Interviewer: The target is a 2'-5' RNA ligase from Petrotogaceae: MQALLSILPQPFYDRITKLWEELENEFNIKWVKDNIPFPHITWSVAEQYKNIDIKGAIKKATKELDSIAIKTEGLALFTGKKMTLYIPIKPTKELLDFHGHLWDIVNVNETKLNVYYSPKNWFPHITLAVEDINKQNIGNVISYLSERKFKYQIKLESISMVYREVGKDVKIDETFGIPKKPKKKRKNSR

The starting design is a 63-residue minibinder: MRRKFKIKFKGRKFKLRRISKNHLHIFKDNNKEYLAELIQFLVDKDIFFSDDSFEEGVEIEEE

The two are predicted to dock like this:
Amino acid sequence: MQALLSILPQPFYDRITKLWEELENEFNIKWVKDNIPFPHITWSVAEQYKNIDIKGAIKKATKELDSIAIKTEGLALFTGKKMTLYIPIKPTKELLDFHGHLWDIVNVNETKLNVYYSPKNWFPHITLAVEDINKQNIGNVISYLSERKFKYQIKLESISMVYREVGKDVKIDETFGIPKKPKKKRKNSR
Amino acid sequence: MRRKFKIKFKGRKFKLRRISKNHLHIFKDNNKEYLAELIQFLVDKDIFFSDDSFEEGVEIEEE
């Protein structure tokens, strides 16, 4: 399994990791923290990326990117067989356009991509709980979290390519920085 | 384009949006006890929504 992620910058990295610790302490909800121990958003998931130039293409895409930010508000719940609690991200045009660009980089050579990350299906989000959130604890978890706004503005700083071997932890292969664009100089400055 | 809905449960309105079947966006400013009760009811009953249906004890209002 391989994926493209953006790891959350500070202070949001610490805010989410602290929230994961609260969920473990209060509810014994720890699968996310134990299995993917860095707060992130996911751009793409594949069995194996088959674009032989993928690292060069991602590096170019991130170097050409003006800053990219995400905005969040509230919680979202998927109540199906694999119940999932997360912080939904507003799908702005800039965010969706960049996601589409990354998708075009990875959707080549019959790569087996997870279709939930396709441009048609993508719901950008920050995962709080999966696997160990269930019918028995969801009401208590919602009551615990219900007055929190989860209203963030997060300037993304990087894209990381990650992989997981069977029975192993997720590992970072390479991280591609998104350049901080300097503030525009005024044409009449002096 | 997805339609926005307000959900009513036991005569109370909630600040939720149905994203798709089994998929809810929960905003702030819900009464936490009533919200927890609604969410527990939905998951206990294994209730799945269509765009045009009412579920037992839950009403969907288009905004």

Where do they meet?

Designer: The binder's third strand pairs with the target's strand at L75 and L77, while its helix lies against the target's helix around G139, I142 and S143. Nearby, binder H23 meets the target aromatics F78, Y86 and F123. These structures and binding effects are computed, and none has been measured.

Interviewer: Where does I19M land relative to the starting design?

Designer: On par, by prediction. On the binder's second strand, isoleucine rests against target F123, whereas methionine reaches Y86. Trading one aromatic partner for another seems to gain nothing, so I19 stays.

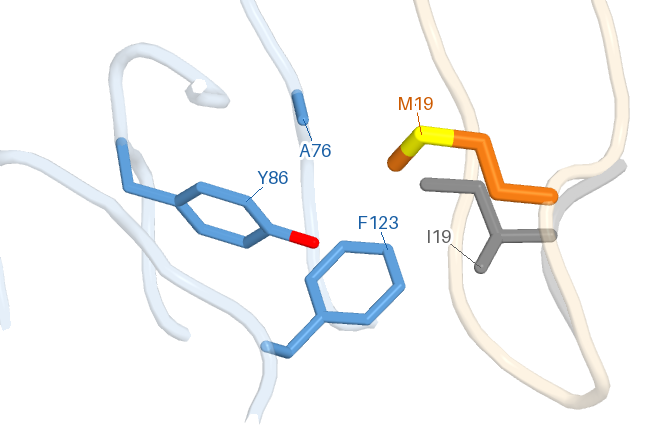
I19M beside target A76, Y86 and F123, with the old side chain gray, the new orange and target residues blue. The close-ups each come from a single predicted structure, whose polar contacts are dashed; only those that persist from model to model count as bonds in the text.

Interviewer: Consider R2Q with L24Y. Do they raise, lower or preserve binding?

Designer: They lower predicted binding. Loop residue R2 touches target F123, and L24 hydrogen-bonds to target L77, backbone to backbone. The variant cannot be placed reliably, so neither mutation can be singled out.

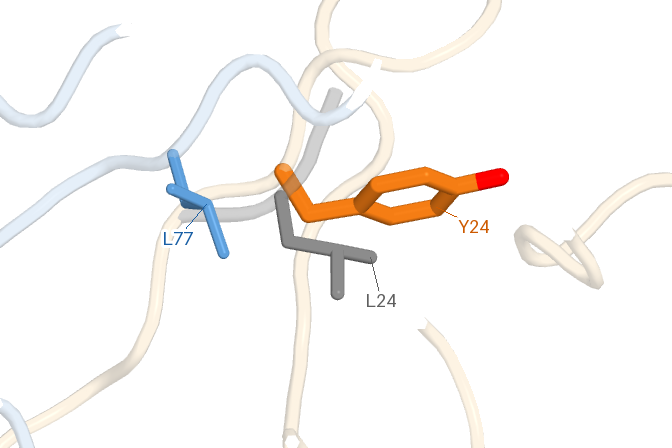
L24Y beside target L77.

Interviewer: Does L24M with I39L retain, exceed or fall short of the starting design's binding?

Designer: It is predicted to fall far short. L24 pairs with the target strand, and I39, on the binder's helix, leans on target I142. Again no dependable pose emerges. Both mutations are conservative, so side-chain shape may matter at one or both positions.

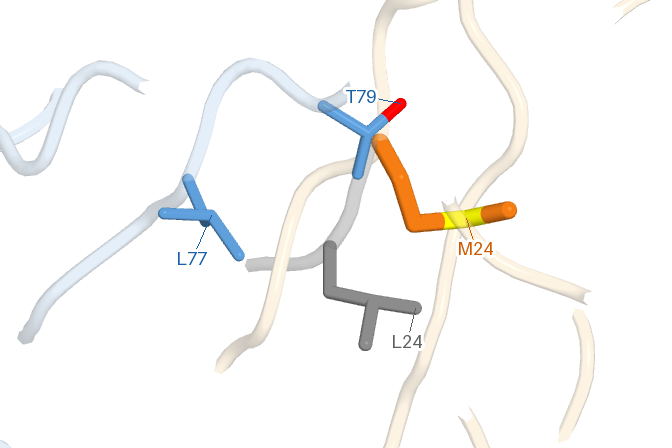
L24M beside target L77 and T79.

Interviewer: Where does A36G land?

Designer: Far above the start in the predictions, becoming the current lead. Alanine in the binder's helix presses on target G139 and S143; glycine only grazes them and I142. Glycine usually costs helix stability, but removing the methyl group plausibly lets the helices fit together more comfortably.

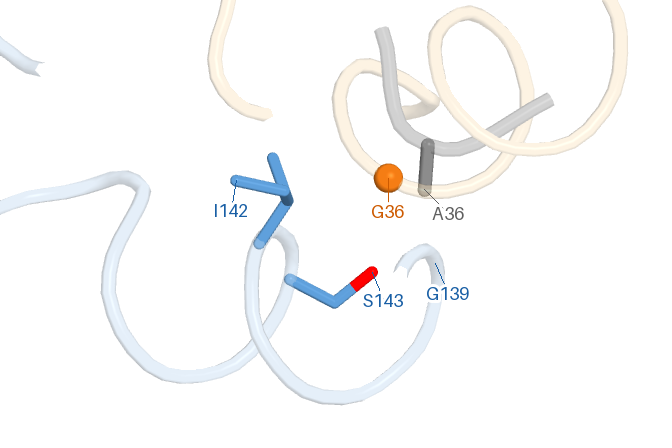
A36G beside target G139, I142 and S143.

Interviewer: Consider K10R with F27P. What happens to binding?

Designer: Predicted binding rises, and both carry forward. Neither loop position has a steady contact beforehand, and afterwards P27 merely brushes target E73. However, binder H25 and the K28 backbone gain hydrogen bonds to E73. Proline may steady the loop, though this step cannot separate its effect from that of R10.

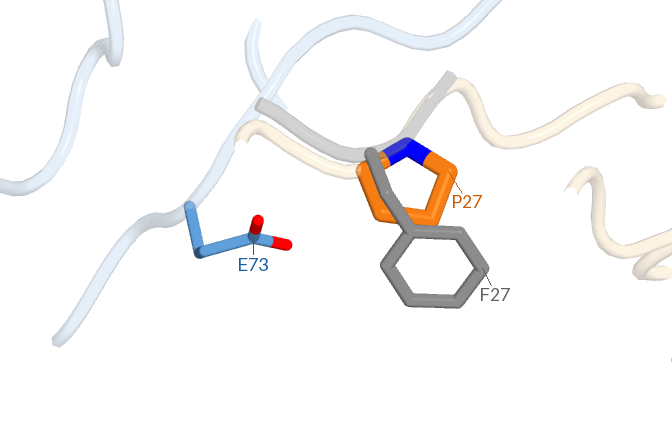
F27P beside target E73.

Interviewer: Does H25Y retain, exceed or fall short of the current lead's binding?

Designer: It is expected to retain it, so H25 stays. On the pairing strand, tyrosine keeps the hydrogen bond to target E73's backbone and lies against E73, G74 and P88, but loses histidine's bond to the E73 side chain. Those changes may cancel.

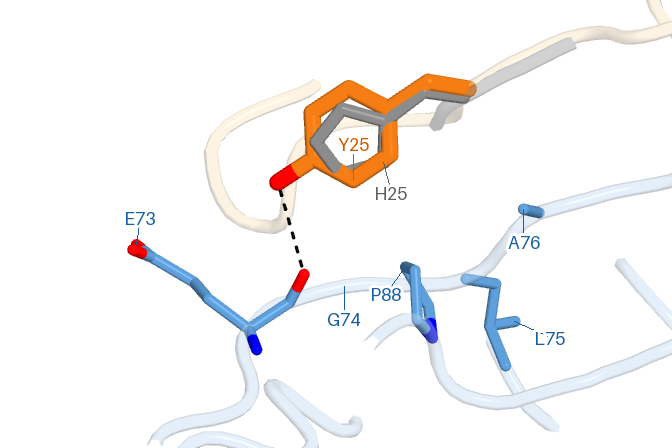
H25Y beside target E73, G74, L75, A76 and P88.

Interviewer: Where does I26V with P27R land?

Designer: Below the current lead, as modelled. The shorter valine keeps its backbone bond to target L75 but loses the packing there. Arginine finds no steady partner, and the hydrogen bonds from H25 and K28 to E73 weaken in number despite a new K28 salt bridge. Either mutation could be responsible.

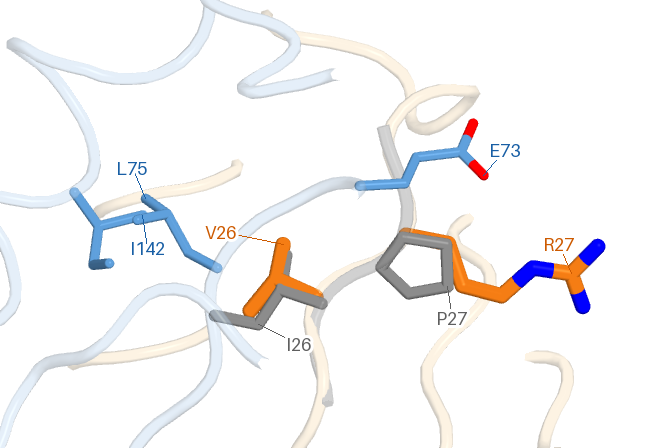
I26V and P27R beside target E73, L75 and I142.

Interviewer: Consider I19M on the current lead. Does binding change?

Designer: Predicted binding is preserved, and I19 stays. Here methionine sits against target F123 just as isoleucine does, suggesting that either hydrophobic shape serves.

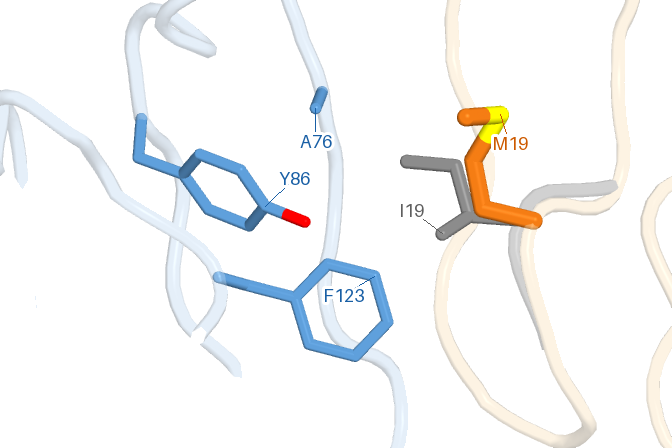
I19M beside target A76, Y86 and F123.

Interviewer: Does I19R with K32E match, exceed or fall short of the current lead?

Designer: It falls short in the predictions. Arginine still contacts target F123, and loop residue 32 still contacts S146 and E147, but its salt bridge with E147 disappears. Putting an acid beside an acid is a plausible cause, although R19 may contribute.

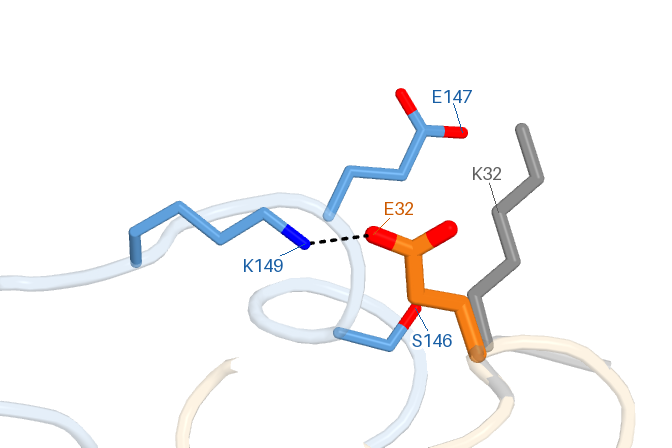
K32E beside target S146, E147 and K149.

Interviewer: Where does E37D with F49P land?

Designer: Far below, by prediction. Helix residue 37 loses its faint touch on target S143, and loop residue 49 has no steady contact either way. Elsewhere, I26 gains packing while H25 and K28 lose hydrogen bonds to E73. The direct contacts hardly explain such a drop; the binder's own fold may suffer.

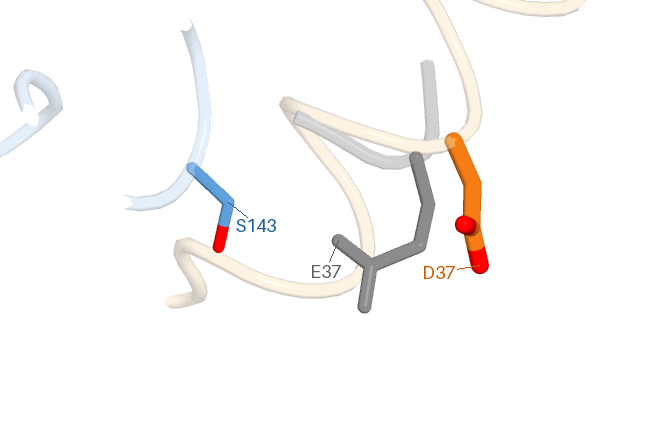
E37D beside target S143.

Interviewer: Consider I19L, K28D and S50D together. What do they do?

Designer: They raise predicted binding, and all join the current lead. Leucine keeps the contact with target F123, and position 50 still has no steady partner. In the loop, K28 sits near target K151, a like charge. Aspartate removes that pairing and hydrogen-bonds to the backbone of F150 and K151, although it lies near acidic E73. That makes K28D the likeliest contributor, but it is not isolated.

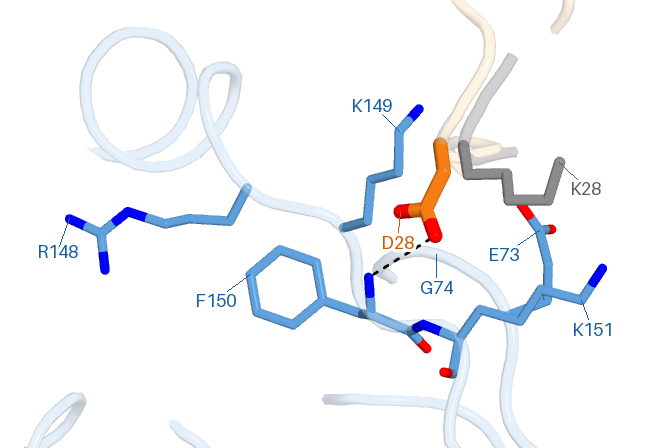
K28D beside target E73, G74, R148, K149, F150 and K151.

Interviewer: Does H25Y with E37D retain, exceed or fall short of that binding?

Designer: It is predicted to fall short. Tyrosine keeps the hydrogen bonds to target E73 and adds contact with G74 and P88, while aspartate loses touch with S143. H25Y alone is neutral on an earlier lead, so suspicion falls on aspartate, which suits helices less well than glutamate.

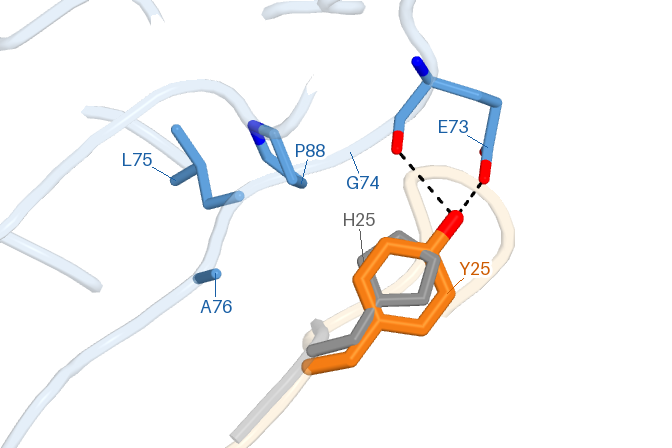
H25Y beside target E73, G74, L75, A76 and P88.

Interviewer: Where does H25Y land alongside R2P and N31P?

Designer: On par in the predictions, so the current lead stands. Neither loop position contacts the target steadily, before or after. Tyrosine again adds target G74 and P88, but binder H23 loses Y86 and F123, perhaps offsetting any gain.

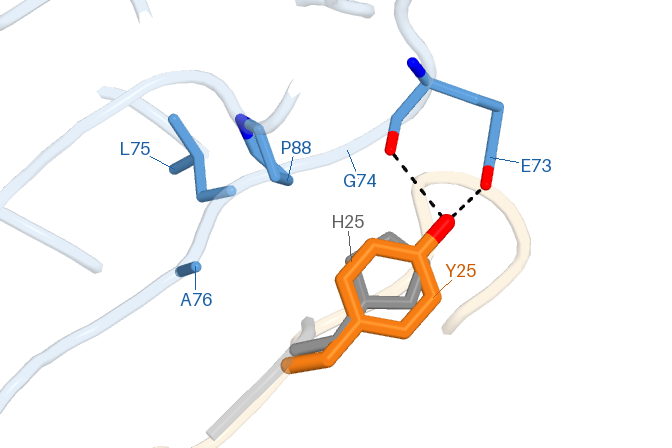
H25Y beside target E73, G74, L75, A76 and P88.

Interviewer: Consider P27R alone. Does it raise, lower or preserve binding?

Designer: It lowers predicted binding. Proline only skims target E73 and G74, whereas arginine forms a salt bridge with E73. Yet H25 loses a hydrogen bond to E73, I26 its packing on L75, and D28 its bond to F150. Proline's rigidity apparently positions its neighbours, which is worth more than the salt bridge.

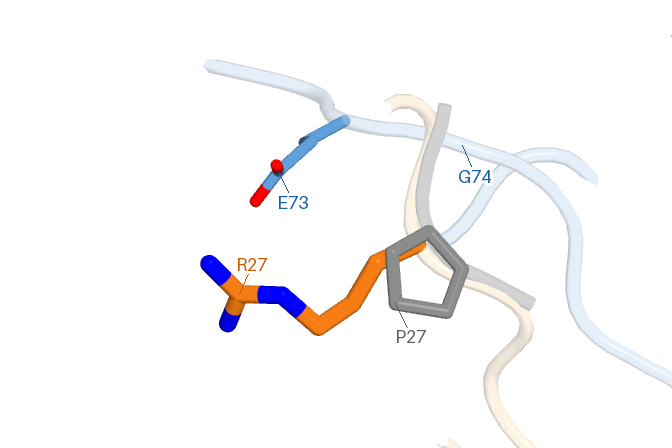
P27R beside target E73 and G74.

Interviewer: Does L19A with N22Y and G36E retain, exceed or fall short of the current lead's binding?

Designer: It is predicted to fall far short. Alanine still touches target F123. Tyrosine, in the loop before the pairing strand, keeps F78 but loses a hydrogen bond to T79. Glutamate pushes against G139, N140 and S143, the pose shifts, and binder Q40 loses G139. Crowding at 36 would fit the earlier glycine result, though the mutations share the blame.

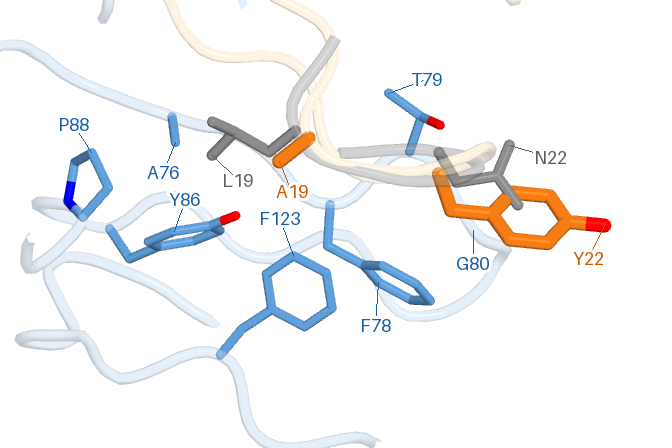
N22Y and L19A beside target A76, F78, T79, G80, Y86, P88 and F123.

Interviewer: Which design is best overall?

Designer: The one carrying K10R, I19L, F27P, K28D, A36G and S50D, predicted to bind far better than the start: MRRKFKIKFRGRKFKLRRLSKNHLHIPDDNNKEYLGELIQFLVDKDIFFDDDSFEEGVEIEEE

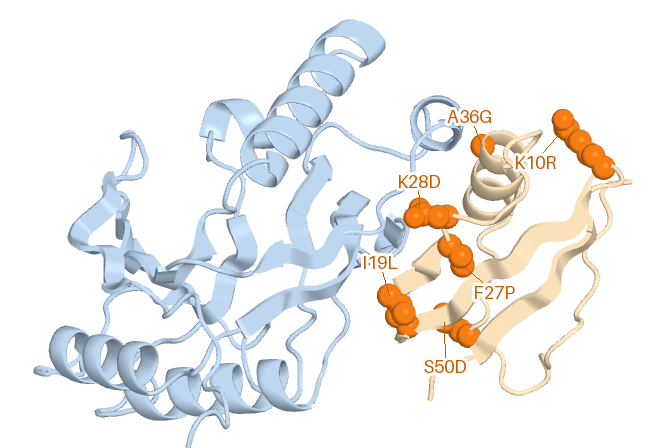
The final complex, with the target pale blue, the binder pale orange and side chains that differ from the start as orange spheres.

Interviewer: What does this target want from a binder?

Designer: The predictions favor backbone pairing from binder N22, L24 and I26 to target T79, L77 and L75, with H23 and a hydrophobic residue at 19 against the aromatic patch. Along the binder's helix, they favor glycine at 36, hydrophobic L35, I39 and V43, and Q40 bonding to the target backbone. The loop does best with proline at 27, aspartate at 28 and lysine at 32 facing target E147, while 25 accepts histidine or tyrosine.

They disfavor arginine at 27 and, less certainly because the mutations come in combinations, bulk at 36, an acid at 32, aspartate at 37 and replacing L24.